Nanobody replacements against a Marinobacterium DUF6455 family protein

An arginine stood out at this mostly helical site, a positive charge beside a patch of phenylalanine, leucine and methionine side chains. The target was a DUF6455 family protein from Marinobacterium, possibly a single domain of it, and the binder was a nanobody. All structures and binding changes came from computational prediction, and none was measured.

Target sequence: MMRVNPIEEVQIMSLMQFLENRMEMMSGMLAASGADLSRLPHSSFERQFRSATYRCLNCKSCEECQRWLNEGHQQEKVPGFCPNAELMNSVRD

Starting nanobody: QVQLVESGGGLVQAGGSLRLSCAASGFTGIVWRMEWYRQAPGKEREGVASIIVYGHGTRYADSVKGRFTISRDNAKNTVYLQMNSLKPEDTAVYYCNVKEFHIFSPSSNYWGQGTQVTVSA

Modelled complex:
């Protein structure tokens, strides 16, 4: 971990907060849709999880995602605004 | 500093139950997977159970399916292994493993020191 000045430390902490928020939103979409990532092939699991994470971090629909999650959806298909919709819907029950 | 502390091991009679805990702290990245492994004397370390921190994925070794349950406490960064219907064959040192994701570097992999589980006939 590189040593940084105080302003850069605040920027780094903000980036980590952003990452954690996006991971929690991804987790929420998985939970609400009933997607089960253990259904992914073992040999490709880490690669697909990393790709899903990058897609969520680059997502431009975070406000729409948060509204959808706040609406309390359960056992519903992941909507098309989500860049992980295809992946998540493919491992739904 | 990353620290993994396993607890909950001990001596138990066959048919009994134990609950293992692994408290994880000190991470600078995203913890995304937590696992339990075990190693019996003279054998190679083997995977027992795995849970994805984000989502609902769990996996189990065939030898423990239906008897062991992995779970986690979202608030405390702690993973548990509930072990029921224990057999002498389950006797081993049980290790916690945690996988950490960083955006710009390879994932990191951390091991605890282990907790002994002994199942008497």
């Amino acid at each position: 971990m590189m040593r940084v000045n105080p302003i850069e430390e605040v920027q780094i902490m903000s980036l980590m907060q952003f990452l954690e928020n996006r991971m929690e939103m991804m987790s929420g979409m998985l939970a609400a849709s009933g997607a089960d990532l253990s259904r992914l092939p073992h040999s490709s699991f880490e690669r697909q999880f990393r790709s899903a994470t990058y897609r969520c971090l680059n997502c431009k629909s975070c406000e729409e995602c948060q509204r959808w999650l706040n609406e309390g959806h359960q056992q519903e298909k992941v909507p098309g605004f989500c860049p992980n919709a295809e992946l998540m819907n493919s491992v739904r029950d | 500093q990353v620290q993994l502390v396993e607890s909950g091991g001990g001596l138990v009679q066959a048919g009994g139950s134990l609950r293992l805990s692994c408290a994880a702290s000190g991470f600078t990245g995203i913890v995304w997977r937590m696992e339990w492994y075990r190693q019996a004397p003279g054998k190679e370390r083997e995977g027992v159970a795995s849970i994805i921190v984000y989502g609902h994925g769990t996996r189990y070794a065939d030898s423990v399916k239906g008897r062991f349950t992995i779970s986690r406490d979202n608030a405390k960064n702690t993973v548990y292994l509930q072990m029921n219907s224990l057999k002498p064959e389950d006797t081993a040192v049980y290790y916690c493993n945690v996988k950490e994701f960083h955006i710009f570097s390879p994932s990191s992999n951390y091991w605890g020191q282990g907790t002994q589980v002994t199942v008497s006939a």

Numbering ran sequentially along each chain. Every replacement was made in the nanobody, and each mutant was compared with the working design, the best so far. At the start, CDR1 lay against target L19, M23, F45 and F49, CDR2 reached target S27, L37 and H42, and CDR3 covered target R50, T53 and Y54.

The first mutant was Y54L+F101L+I103V. Binder Y54 had rested on target M23, E24 and S27, F101 on target R50, T53 and Y54, and I103 on target L19, with a backbone hydrogen bond to target Y54. Predicted binding was much weaker. No reliable pose emerged, perhaps because several interface side chains shrank at once.

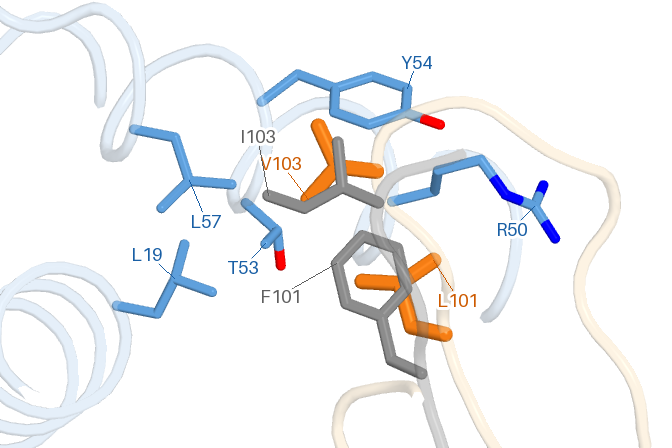
I103V and F101L near target L19, R50, T53, Y54 and L57, with old side chains gray, new ones orange and target residues blue. These views use one predicted model apiece and draw its polar contacts as dashes; the description keeps to bonds found in a majority of the models.

S105D changed a CDR3 serine that only grazed target R50. It was predicted to be harmless but no help, and was not kept. The aspartate made no lasting contact, so its charge apparently went unused.

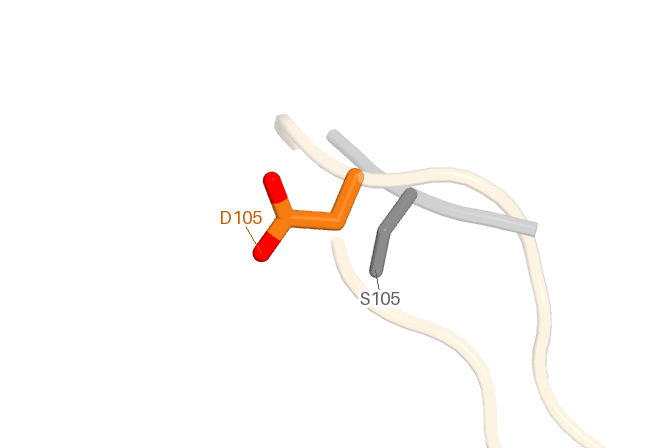
S105D, with no target residue close enough to be drawn.

F101Y+S107A altered the ring lying on target R50, T53 and Y54 and the serine hydrogen-bonded to that arginine. Predicted affinity decreased. The pose was uncertain, and either the added hydroxyl at 101 or the missing one at 107 could have been responsible.

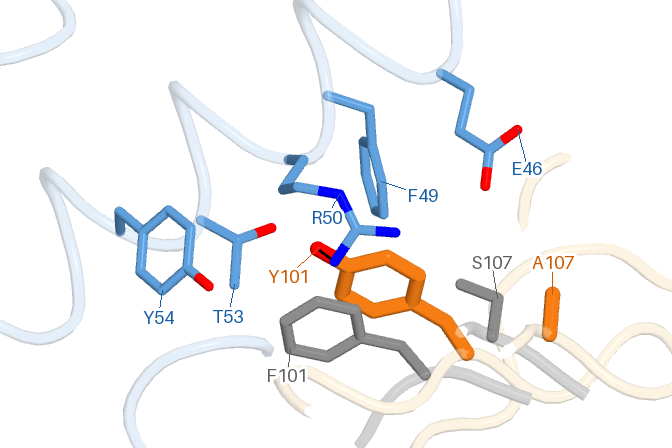
F101Y and S107A near target E46, F49, R50, T53 and Y54.

I52G removed a CDR2 side chain that sat against target L37 and F45. This was predicted to destabilize the complex. The nanobody could not be placed reliably, which suggested that this hydrophobic patch needed filling.

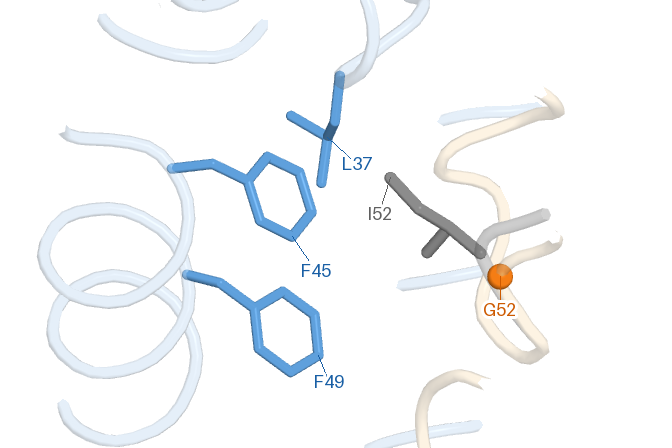
I52G near target L37, F45 and F49.

I103L+S107D changed the isoleucine touching target L19 and Y54 and the serine bonded to target R50. Predicted affinity increased, and this became the working design. L103 kept the backbone hydrogen bond and nestled against target L15, L19 and Y54, while D107 formed a salt bridge with target R50 despite the nearby negative charge of target E46. Fuller packing and charge pairing were both plausible causes.

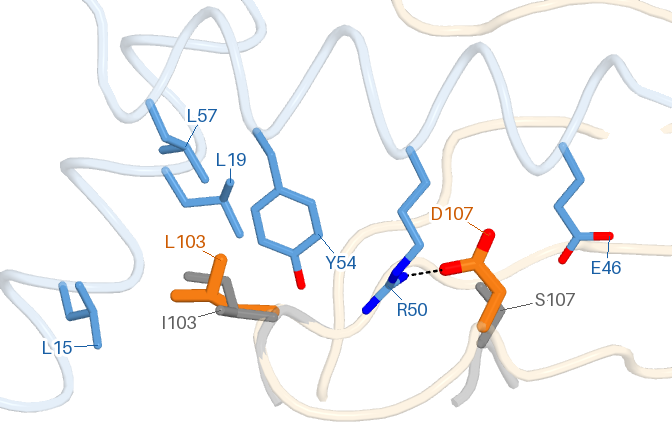
I103L and S107D near target L15, L19, E46, R50 and Y54.

In I30S+I52P+L103F, the old I30 had covered target M16, L19, E20 and M23, I52 target L37 and F45, and L103 target L15, L19 and Y54. The combination was predicted to be harmful. S30 retained only target M23, P52 lost steady contact, and F103 moved to target L57 without the backbone bond. Hydrophobic cover had probably thinned across the site.

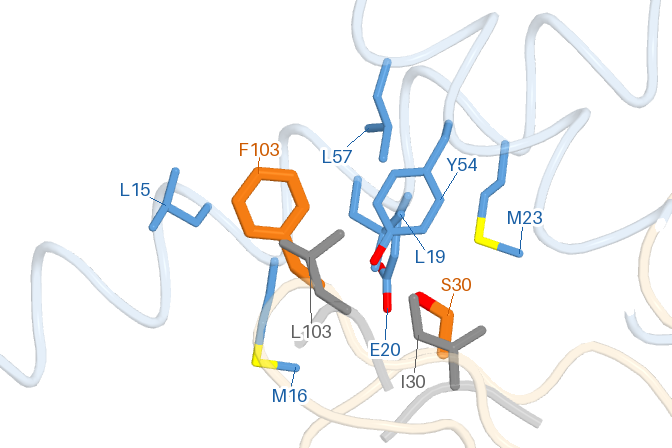
L103F and I30S near target L15, M16, L19, M23, Y54 and L57.

Y54S replaced the binder tyrosine lying along target M23, E24 and S27. Predicted binding was weaker. The serine merely brushed target E24, and neighboring G55 lost its backbone hydrogen bond to target S27. A small polar residue seemed unable to cover the methionine and brace the loop.

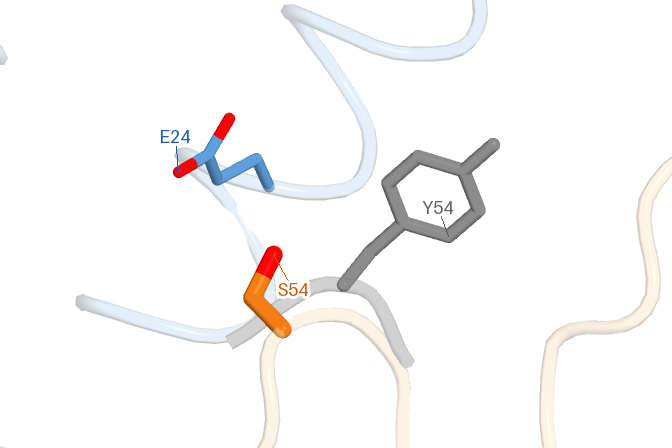
Y54S near target E24, with the old binder laid onto the new pose.

I52M+F101V exchanged the isoleucine on target L37 and F45 and the phenylalanine then on target L19, R50 and T53. Predicted affinity fell. M52 touched target F45 and F49 but left L37, and V101 only skimmed target F49 and R50. Valine was probably too short to span the space the ring had filled.

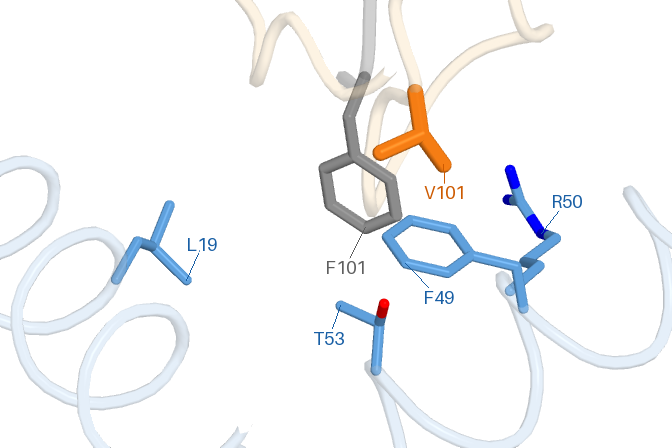
F101V near target L19, F49, R50 and T53.

I30F+G55L+K99D involved all three loops. I30 had lain on target M16, L19, E20 and M23, the G55 backbone had bonded to target S27, and K99 had touched target E46. The mutant was predicted to destabilize the complex. F30 held only target M23, L55 met target F49, and D99 had no steady partner. Binder W32 and R33 both left target F45, so the added bulk may have shifted the fit.

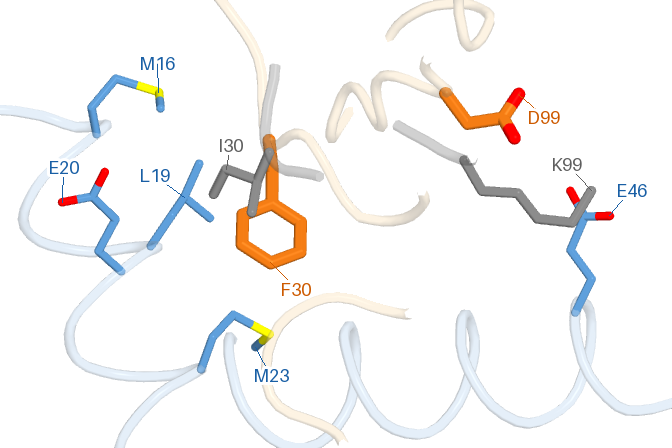
I30F and K99D near target M16, L19, E20, M23 and E46.

L103F+P106L changed the leucine on target L15, L19 and Y54 and a proline at the edge of target R50. Predicted binding weakened. F103 touched target L19 and L57 but again lacked the bond to target Y54, and L106 made no lasting contact. The backbones of binder H102 and S105 also let go of target R50, suggesting that the larger ring or the loss of proline had reshaped CDR3.

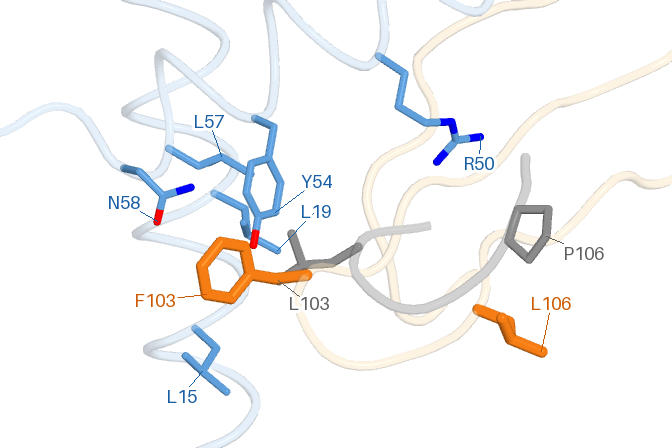
L103F and P106L near target L15, L19, R50, Y54 and L57.

Next came G29D+I52F+Y54I. G29 had no steady contact, I52 sat on target L37 and F45, and binder Y54 on target M23, E24 and S27. Predicted affinity increased greatly, making this the working design. F52 spread across target L37, S38 and F45, I54 reached target M23 and F49, and D29 only grazed target M16. Binder E35 also gained a hydrogen bond to target H42. A closer hydrophobic fit of CDR2 was the likely reason, although no replacement was tested alone.

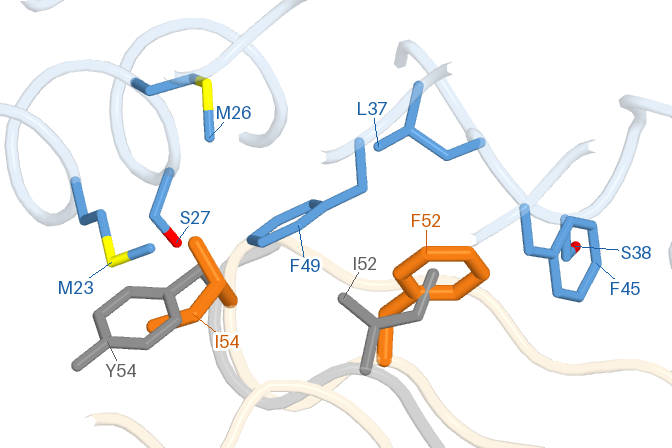
Y54I and I52F near target M23, S27, L37, S38, F45 and F49.

F101E+F104V replaced two CDR3 rings, the first now among target L19, M23, F49, R50 and T53, the second on target L15. The pair was predicted to be very harmful. No dependable pose remained. Even with the arginine nearby, a carboxylate probably suited this largely nonpolar spot poorly.

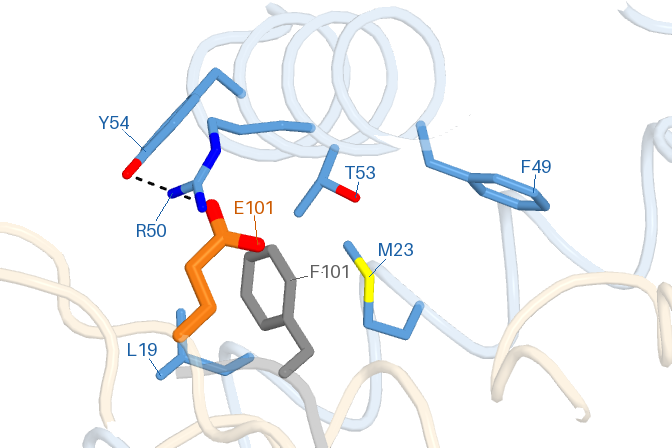
F101E near target L19, M23, F49, R50, T53 and Y54.

In S50D+S105Y+P106H, binder S50 had lightly touched target F45, while S105 had a backbone bond to target R50 and P106 grazed it. Predicted affinity decreased. Y105 kept that bond, D50 brushed target H42 and F45, and H106 brushed target E46 and R50. These small contact changes did not explain the loss.

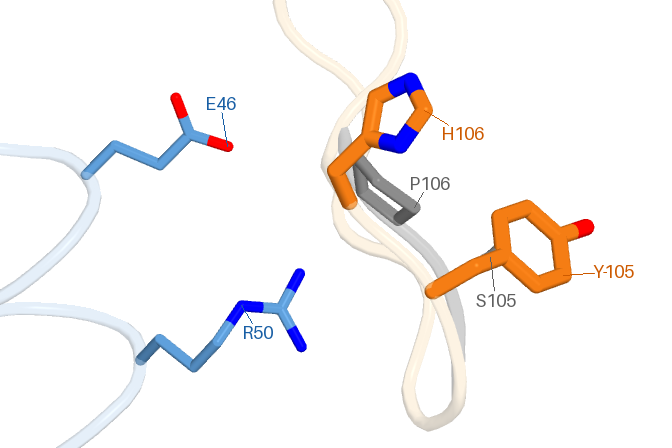
S105Y and P106H near target E46 and R50.

F52I+F101L restored isoleucine in place of the ring on target L37, S38 and F45, and swapped the ring between target L19 and R50. Predicted binding was far weaker. The model found no convincing arrangement, hinting that hydrophobicity alone could not stand in for both broad aromatic faces.

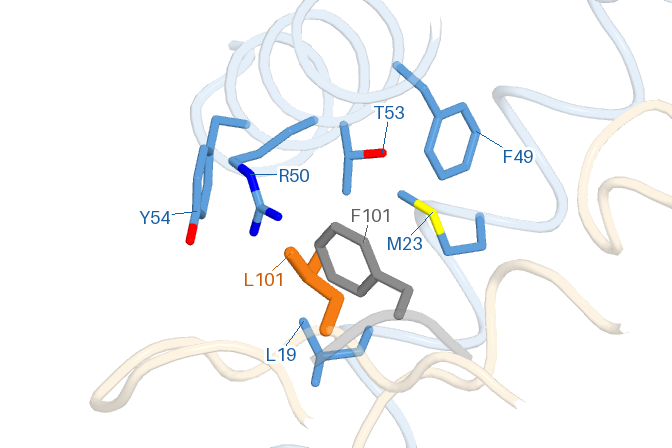
F101L near target L19, M23, F49, R50, T53 and Y54.

F52Q+F101E put polar side chains in place of the same rings, on target F45 and F49 respectively. This was predicted to destabilize the complex severely. The pose was again unresolved, plausibly because burying polar groups against nonpolar surfaces is costly.

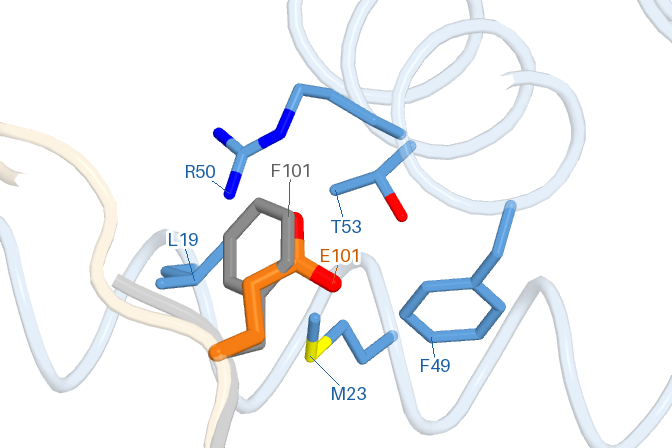
F101E near target L19, M23, F49, R50 and T53, with the mutant laid onto the earlier design's pose.

S50T+F52L+F101L changed those two rings along with the binder serine skirting target F45. Predicted affinity dropped sharply. No trustworthy pose was obtained, and leucines seemed unable to fill the space left by the pair, though the threonine's share was unknown.

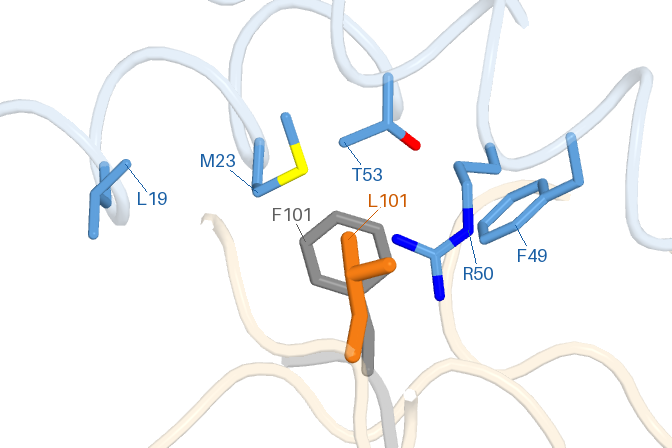
F101L near target L19, M23, F49, R50 and T53.

I30M+S105D+P106S altered the isoleucine on target M16, E20 and M23, the serine whose backbone bonded to target R50, and the proline beside it. Predicted binding was much weaker. M30 kept only target M23, while D105 and S106 preserved the old contacts. Binder E35 lost its bond to target H42, and F52 left target L37. Since S105D had been neutral in the starting design, poorer packing at 30 or a looser loop without proline seemed the likelier cause.

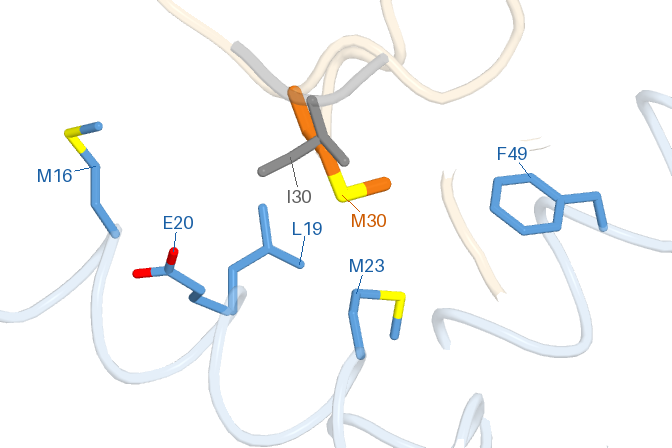
I30M near target M16, L19, E20, M23 and F49.

K99A shortened a CDR3 lysine that by then had no steady target contact. It was predicted to be helpful and was kept. Alanine made no contact either, but binder E35 now pressed against target H42 and binder R59 against target S38. The effect was presumably indirect, and the contacts left its cause open.

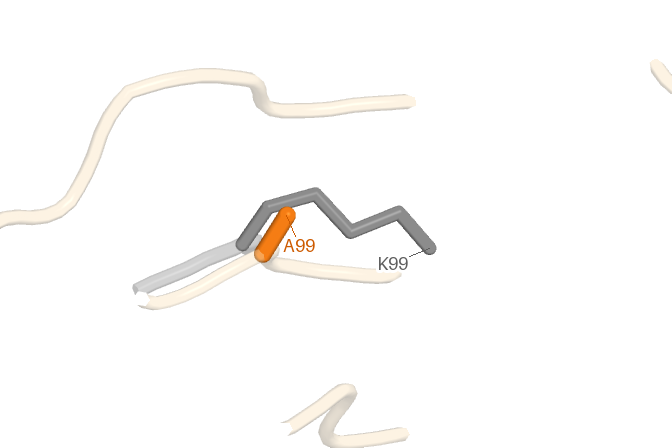
K99A, with no target residue close enough to be drawn.

The best design overall carried G29D+I52F+Y54I+K99A+I103L+S107D. Its modelled interface was confident, and its predicted binding was far stronger than at the start.

Final nanobody: QVQLVESGGGLVQAGGSLRLSCAASGFTDIVWRMEWYRQAPGKEREGVASIFVIGHGTRYADSVKGRFTISRDNAKNTVYLQMNSLKPEDTAVYYCNVAEFHLFSPDSNYWGQGTQVTVSA

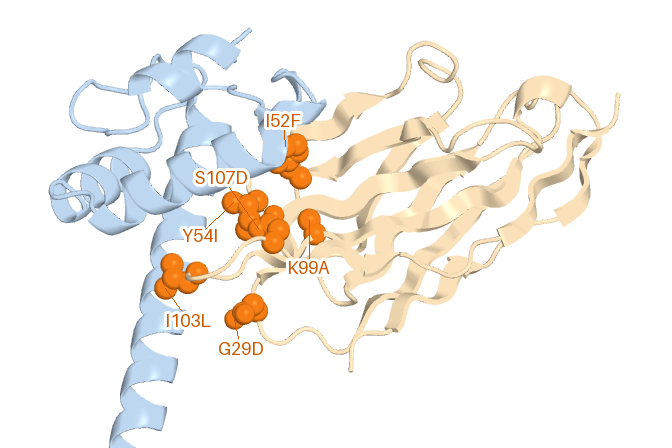
The final complex, with the target pale blue, the binder pale orange and side chains that differ from the start as orange spheres.

The predictions favored broad hydrophobic cover of this target. In the binder, that meant phenylalanine at 52 over target L37 and F45, phenylalanine at 101 among target L19, M23, F49 and R50, isoleucine at 30 and 54 around target M23, and leucine at 103 against target L15 and Y54. W32 and R33 also lay on target F45 but were never varied. The favored polar contacts were D107 pairing with target R50, E35 bonding to target H42, and backbone hydrogen bonds from CDR2 to target S27 and S38 and from CDR3 to target R50 and Y54. At 99, alanine was preferred to lysine.

The predictions argued against glycine at 52, serine at 54, and polar or smaller substitutes for the two phenylalanines. They also disfavored mutants with aromatic bulk at 30 or 103, or without P106. Most of these preferences rested on combined replacements, and only those against glycine at 52, serine at 54 and lysine at 99 were isolated.